# Variants of a nanobody against an acetolactate synthase regulatory domain

The starting design was a 125-residue nanobody that sat against the strands and a neighbouring helix of its target, an acetolactate synthase 3 regulatory subunit domain protein from Maricaulaceae. All structures and binding outcomes described here were computed, and none was measured.

Target sequence: MTDTIEIAFRPAEGSVLRLIGLVERRGFEVRGLDLPAMRPDADARLKLSVRSREPGRSLETLGAQIARTHGVIGVQTRPAQAIAEGAS

Starting design: QVQLVESGGGSVQAGGSLRLSCAASGKPLSRLAVGWFRQAPGKEREGVAALSRLFDTIYYADSVKGRFTVSLDNAKNTVYLQMNSLKPEDTALYYCAAFRYFPEPGTLSGGDIYWGQGTQVTVSA

Structure prediction before any mutation:
């Protein structure tokens, strides 16, 4: 099972690659990606399935870092354990 | 700038109901995560309920599940907290908040956090 990160953002040159790169640089392996077709004058969505490369990495810390990234409107993280028990 | 104005607080007997309202101006709440926090005297502020229309998520603290309902009216740009089966332990100053990051379980982080001034809820035994 993997953790999930959903990102709402305003598209700009390099936005998707920058977001993926941030996740990887923070020690999370990207295991899956869903990017619906982007339109230049609308908000975009990126859903990532991720796994920490090392024990003890904080999904919440990563989510907060993503939220501070230019163009990001909002971030929702879902730990794999929480999704299995309480998420609907 | 976003301004948040709470209303609907007051005194009620245990078992009663109240509905809190938080009207927002400046930005649409549909593009933010919004929620309710409370602080009882001598205690730390705690999250009560929150929702995000961006991600279709809703959070309730365990102590209020099944009794409280959070909802958003886009047309009025207003978030509500319906509080049923009130207990004396629910007595607190209730704050509305809007924010861009909504982790699970709900903790606030990130920038652009906007707070209301609070509305008092008092529940008599």
């Amino acid at each position: 099972m993997t953790d999930t990160i959903e990102i709402a953002f305003r598209p700009a040159e390099g936005s998707v690659l920058r977001l993926i790169g941030l996740v990887e640089r923070r020690g999370f392996e990207v295991r899956g990606l869903d990017l619906p077709a982007m339109r230049p004058d609308a908000d975009a969505r990126l859903k990532l399935s991720v796994r920490s490369r090392e024990p003890g990495r904080s999904l919440e810390t990563l989510g907060a870092q993503i939220a501070r990234t230019h163009g990001v409107i909002g971030v929702q993280t879902r730990p794999a354990q929480a999704i299995a028990e309480g998420a609907s | 700038q976003v301004q948040l104005v709470e209303s609907g607080g007051g005194s009620v007997q245990a078992g009663g109901s109240l509905r809190l309202s938080c009207a927002a101006s400046g930005k649409p709440l549909s593009r933010l995560a919004v929620g309710w926090f409370r602080q009882a005297p001598g205690k730390e502020r705690e999250g009560v309920a929150a929702l995000s229309r961006l991600f279709d998520t809703i959070y309730y603290a365990d102590s209020v599940k099944g009794r409280f309902t959070v909802s958003l009216d886009n047309a009025k740009n207003t978030v509500y907290l319906q509080m049923n089966s009130l207990k004396p332990e629910d007595t607190a100053l209730y704050y509305c908040a809007a924010f861009r990051y909504f982790p699970e379980p709900g903790t606030l982080s990130g920038g652009d956090i906007y707070w209301g001034q609070g509305t008092q809820v008092t529940v008599s035994a």

Numbering runs sequentially along each chain, without an antibody scheme. In the binder's CDR1 loop, Arg31 formed a salt bridge with target Asp43, close to the like charge of target Arg10. In CDR2, Leu54 rested on target Ala8 and Ile73, Phe55 lay across two target strands, and Thr57 hydrogen-bonded to target Gln76. In CDR3, the backbones of Arg100 and Phe102 paired with that of target Val75, while Tyr101 lay between that strand and the helix.

1. The first variant changed threonine 57 to arginine, proline 103 to aspartate, glycine 106 to phenylalanine and serine 109 to aspartate, and the modelled interaction got weaker. Binder Thr57 had bonded to target Gln76, Pro103 had only grazed the target, and the other two had made no consistent contact. The variant could not be placed reliably, so the loss could not be traced to one edit. The starting design remained the running best.

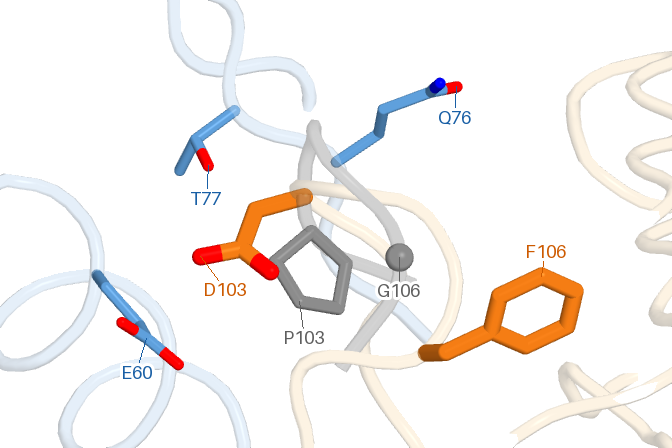
Proline 103 to aspartate and glycine 106 to phenylalanine, with old side chains gray, new ones orange, and target Glu60, Gln76 and Thr77 blue. Throughout, dashed lines are the polar contacts of just the one model drawn; the text follows the consensus of the predictions, so the two can differ.

2. Changing arginine 100 to lysine, tyrosine 101 to glutamine, phenylalanine 102 to tryptophan and proline 103 to threonine made the modelled interaction stronger. Binder Lys100 kept the arginine's bonds to the target backbone at Val72 and Val75, added one at Ala67, and lay against Ala67 and Ile73. Binder Gln101 stayed on the helix but lost the tyrosine's hydrogen bond to target Thr77. Binder Thr103 now bonded to that residue and rested on target Pro79. The backbones of binder Trp102 and the unedited Glu104 also paired with target Thr77, and Glu104 gained a hydrogen bond to target Gln76 and a salt bridge with target Arg78. Removing proline, which restricts the backbone, may have let the loop follow the strand further, although no edit was isolated. All four were carried forward.

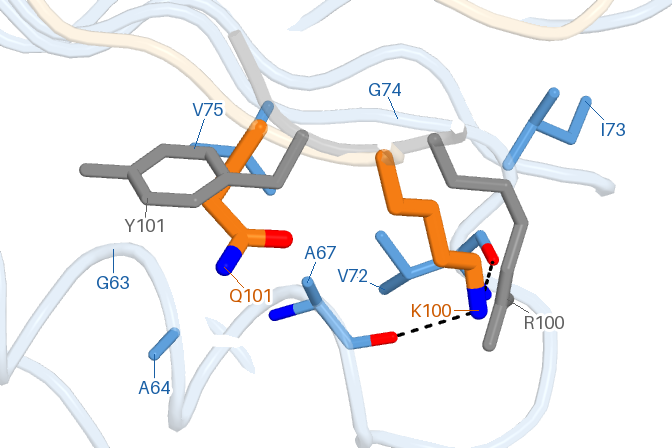
Tyrosine 101 to glutamine and arginine 100 to lysine, beside target Gly63, Ala64, Ala67 and Val72 through Val75.

3. With phenylalanine 55 to tryptophan, threonine 103 to phenylalanine, threonine 107 to glutamine and serine 109 to alanine, the modelled interaction became much weaker. The edits removed the hydroxyls of binder Thr103 and Ser109, which had bonded to target Thr77 and Glu60 respectively, and enlarged the ring lying on the target strands. Lost bonds or crowding could have contributed, but the variant's position was too uncertain to tell.

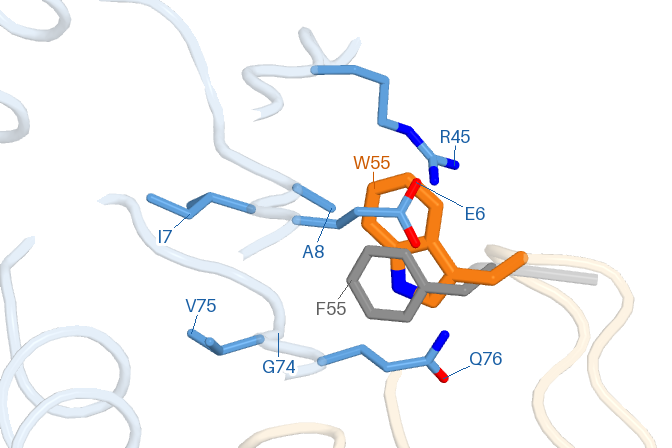
Phenylalanine 55 to tryptophan, laid onto the earlier pose near target Glu6, Ala8 and Gln76.

4. A single edit, arginine 53 to glutamate, strengthened the modelled interaction. Neither side chain at this CDR2 position made lasting contact with the target, so the contacts did not explain the gain. The charge reversal may have acted through longer-range electrostatics or the shape of the loop. Glu53 joined the running best.

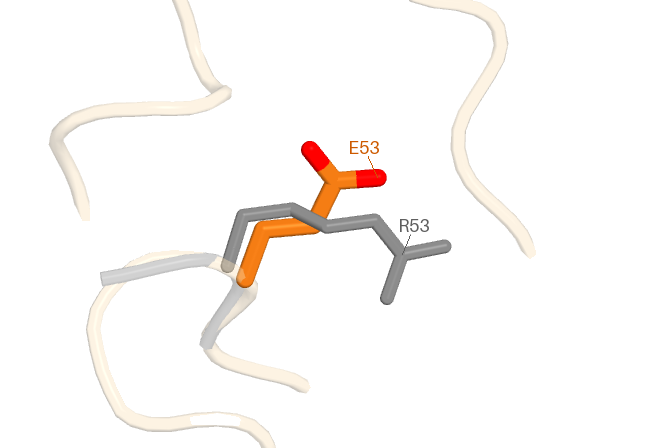
Arginine 53 to glutamate, with no target residue near enough to be drawn.

5. The modelled interaction got much weaker on changing phenylalanine 55 to aspartate. The binder's ring had covered target Glu6, Ala8, Gly74, Val75 and Gln76, and no dependable arrangement emerged without it. Aspartate would cover less of this patch and bring a negative charge near target Glu6, both plausible costs.

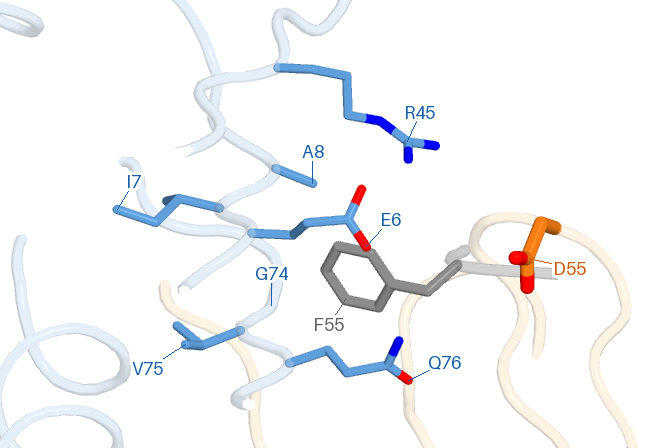
Phenylalanine 55 to aspartate, laid onto the earlier pose near target Glu6, Ala8 and Arg45.

6. This variant combined lysine 100 to tryptophan, glutamine 101 to valine, tryptophan 102 to asparagine and glutamate 104 to aspartate, and its modelled interaction was far weaker. Binder Lys100 and Gln101 had hydrogen-bonded to the target backbone, the first at Ala67 and Val72 and the second at Glu60, while binder Trp102 and Glu104 had both engaged target Gln76. The new contacts could not be assigned with confidence. Valine has no polar side-chain group and aspartate has less reach than glutamate, so several bonds may have failed together.

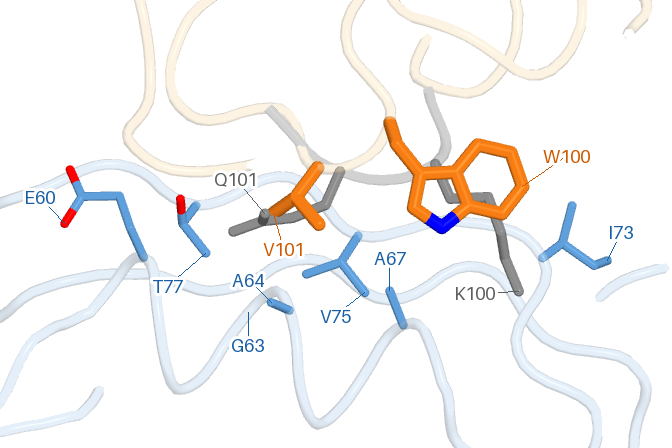
Glutamine 101 to valine and lysine 100 to tryptophan, with target Glu60, Ala64, Ala67 and Val75.

7. Changing threonine 103 to serine weakened the modelled interaction. The binder's serine kept the hydrogen bond to target Thr77 and added one to target Glu60, but no longer rested on target Pro79. Threonine's extra methyl group, through packing or by favouring an extended backbone, appeared to be worth more than the added bond.

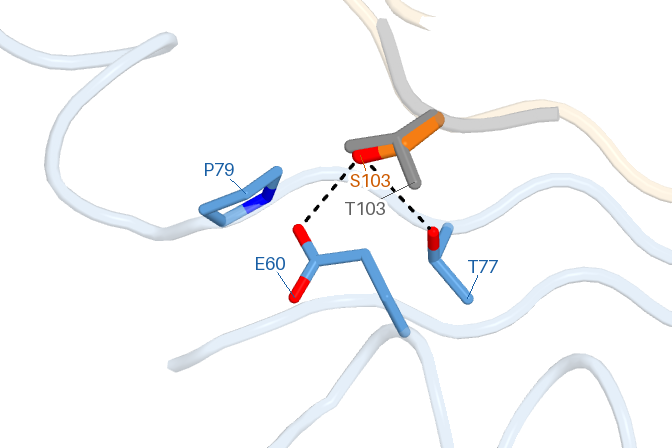
Threonine 103 to serine, with target Glu60, Thr77 and Pro79.

8. Phenylalanine 55 to glycine left the modelled interaction much weaker. The edit removed the whole side chain that had spanned the two target strands, and the binder had no well-defined placement. Since glycine adds no charge, the result suggested that losing the ring was costly in itself, though a more flexible loop may have contributed.

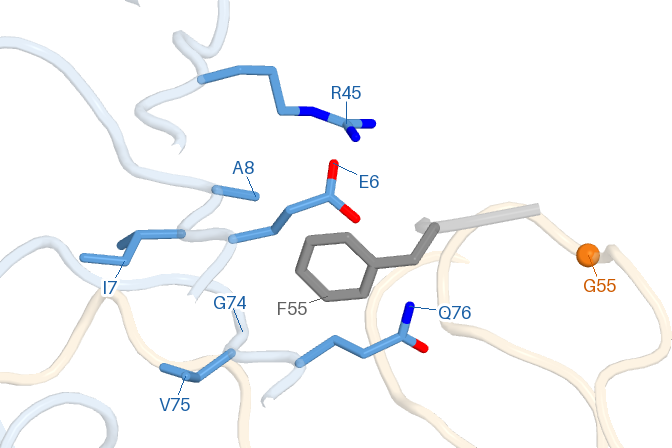
Phenylalanine 55 to glycine, laid onto the earlier pose near target Ala8, Gly74 and Val75.

9. The edit of serine 109 to phenylalanine gave a weaker modelled interaction. Binder Ser109, in CDR3, had sat against Glu60 on the target helix, whereas the phenylalanine only brushed it. A small polar side chain probably suited this charged neighbour better than a bulky nonpolar ring.

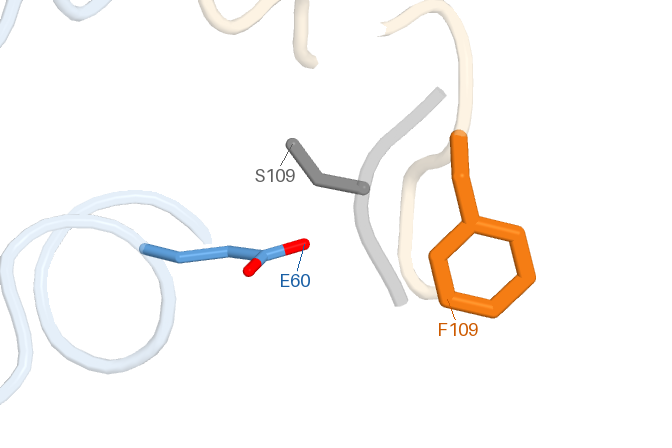
Serine 109 to phenylalanine near target Glu60, with the old binder laid onto the new pose.

10. Together, lysine 100 to arginine, tryptophan 102 to asparagine, glycine 110 to threonine and glycine 111 to threonine made the modelled interaction weaker. Backbone pairing with target Val75 and Thr77 survived, and binder Thr111 gained contact with target Ala64 and Arg68. However, binder Arg100 lacked the lysine's packing against target Ala67 and Ile73, and binder Asn102 lacked the tryptophan's contacts with target Gln76. Binder Gln101 also lost its bond to target Glu60. Side-chain fit therefore seemed to matter even with the pairing intact, though no single edit could be blamed.

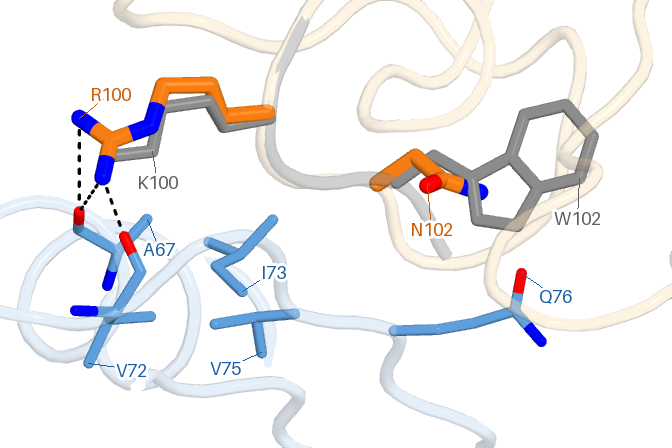
Lysine 100 to arginine and tryptophan 102 to asparagine, with target Ala67, Ile73, Val75 and Gln76.

11. The next variant carried arginine 31 to histidine, leucine 54 to glutamate, lysine 100 to arginine and glutamine 101 to methionine; the modelled interaction got far weaker. No trustworthy complex was obtained, leaving only the old contacts as evidence. A mostly neutral histidine would probably give up the salt bridge to target Asp43, and glutamate would put a charge on nonpolar target Ala8 and Ile73. Methionine could not donate glutamine's hydrogen bond to the target helix.

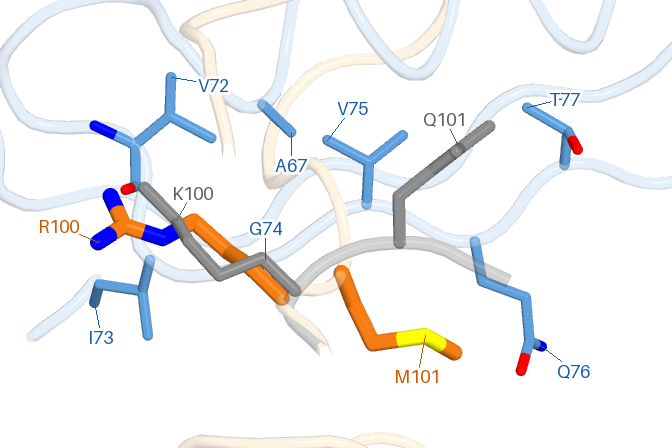
Glutamine 101 to methionine and lysine 100 to arginine, laid onto the earlier pose near target Ala67 and Val72 through Thr77.

12. After phenylalanine 55 to tyrosine, the modelled interaction was much weaker. The binder kept its aromatic ring and gained only a hydroxyl, yet could no longer be positioned with confidence. The patch around target Ala8 and Gly74 may have offered that hydroxyl neither room nor a bonding partner.

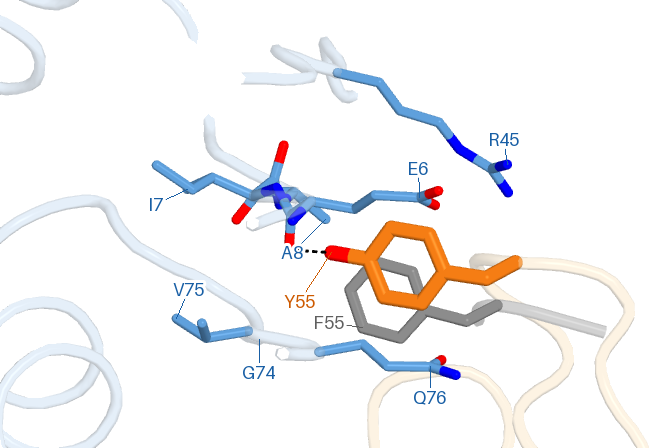
Phenylalanine 55 to tyrosine, with target Glu6, Ala8, Arg45 and Gly74.

13. Threonine 57 to arginine, on its own, made the modelled interaction much stronger. The contacts did not account for a gain of this size. Binder Thr57 had hydrogen-bonded to target Gln76, which the arginine only skimmed, and binder Trp102 and Glu104 each lost a contact with that same residue. Binder Gln101 did gain a bond to the backbone of target Ala64, perhaps through a small shift in seating. The same edit had been part of variant 1, whose loss thus probably reflected its other edits or its different background. Arg57 was kept in the running best.

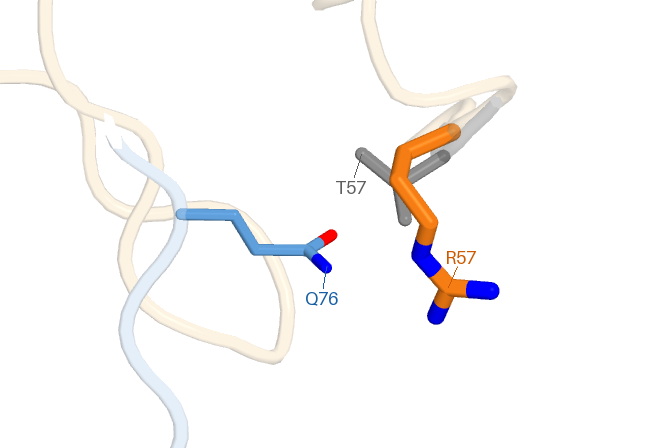
Threonine 57 to arginine, beside target Gln76.

14. Combining phenylalanine 55 to methionine, lysine 100 to proline, threonine 103 to arginine and threonine 107 to aspartate greatly weakened the modelled interaction. Binder Thr107 had been marginal, but the other three had held the target's strands, its helix and its Pro79. The new geometry was unresolved. Proline could have distorted the pairing with target Val75, and methionine lacks a flat ring, but these effects were not separable.

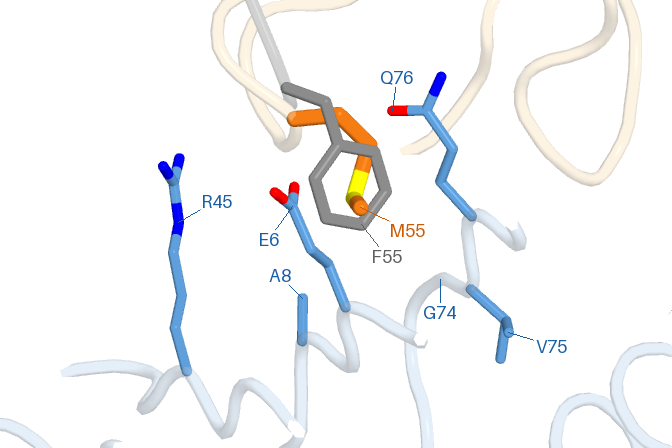
Phenylalanine 55 to methionine, with target Glu6, Ala8 and Gly74 through Gln76.

15. The modelled interaction became far weaker with glutamate 104 to serine. In the running best, binder Glu104 paired with the backbone of target Thr77 and lay against target Arg78. Serine kept neither contact, and renewed packing of binder Lys100 on target Ile73 did not compensate. The long acidic side chain beside the target's arginine may have held this end of the loop in place.

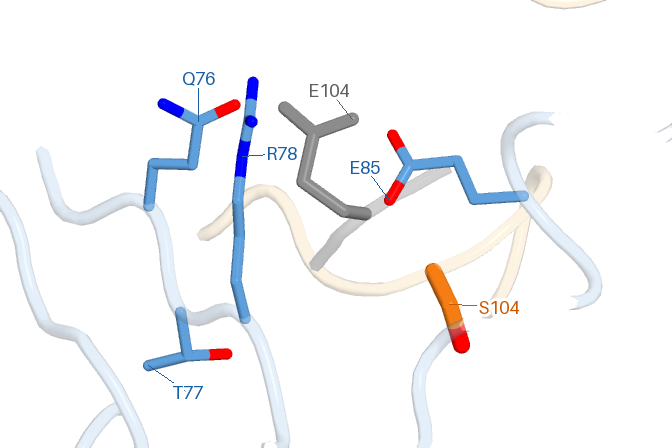
Glutamate 104 to serine, with target Gln76, Thr77, Arg78 and Glu85.

16. Changing phenylalanine 55 to arginine produced a much weaker modelled interaction. The ring had rested on target Glu6 and Gly74 through Gln76, and the variant had no reliable placement. Although arginine could in principle pair with target Glu6, a flexible charged chain seemed a poor substitute for a compact nonpolar ring.

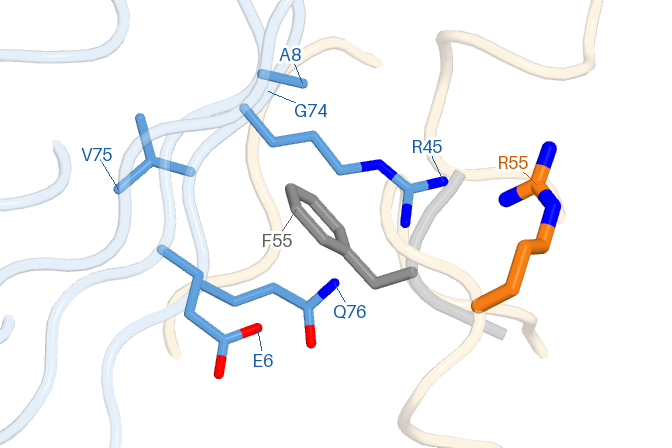
Phenylalanine 55 to arginine, with target Glu6, Arg45 and Gly74 through Gln76.

The best design overall was variant 13, with a confidently predicted interface and a modelled interaction much stronger than at the start. It differed from the starting design by Glu53, Arg57, Lys100, Gln101, Trp102 and Thr103.

Final design: QVQLVESGGGSVQAGGSLRLSCAASGKPLSRLAVGWFRQAPGKEREGVAALSELFDRIYYADSVKGRFTVSLDNAKNTVYLQMNSLKPEDTALYYCAAFKQWTEPGTLSGGDIYWGQGTQVTVSA

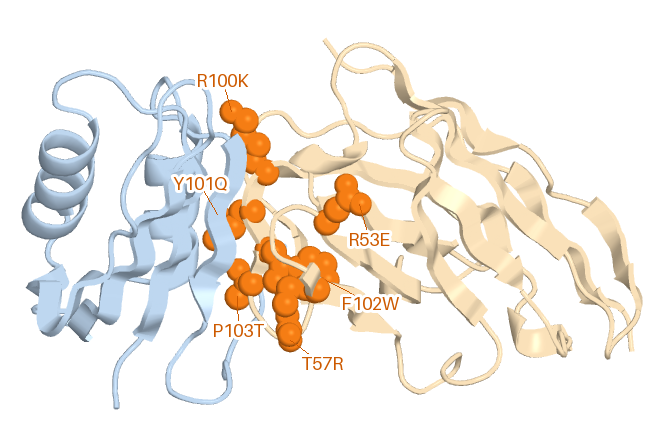
The final complex, with the target pale blue, the binder pale orange and side chains that differ from the start as orange spheres.

The predictions favoured a binder whose CDR3 backbone ran along the target strand from Val75 to Thr77. Around that pairing, they favoured long hydrogen-bond donors facing the helix (Lys100 and Gln101) and a large aromatic residue (Trp102), although these were only tested in groups. Single edits supported binder Thr103 beside target Pro79, a long acidic Glu104 beside target Arg78, and a small polar Ser109 beside target Glu60. Shortening the first two or putting a ring at the third weakened the modelled interaction.

In CDR2, the clearest predicted preference was for Phe55, where charge, an added hydroxyl and removal of the side chain were all changes to avoid. Nonpolar Leu54 and CDR1's positively charged Arg31 completed the binder's side of the interface, though neither was tested alone. The predictions also favoured binder Glu53 and Arg57, which made little or no direct contact, so charge at the margins of this site appeared worth exploring once the central contacts were preserved.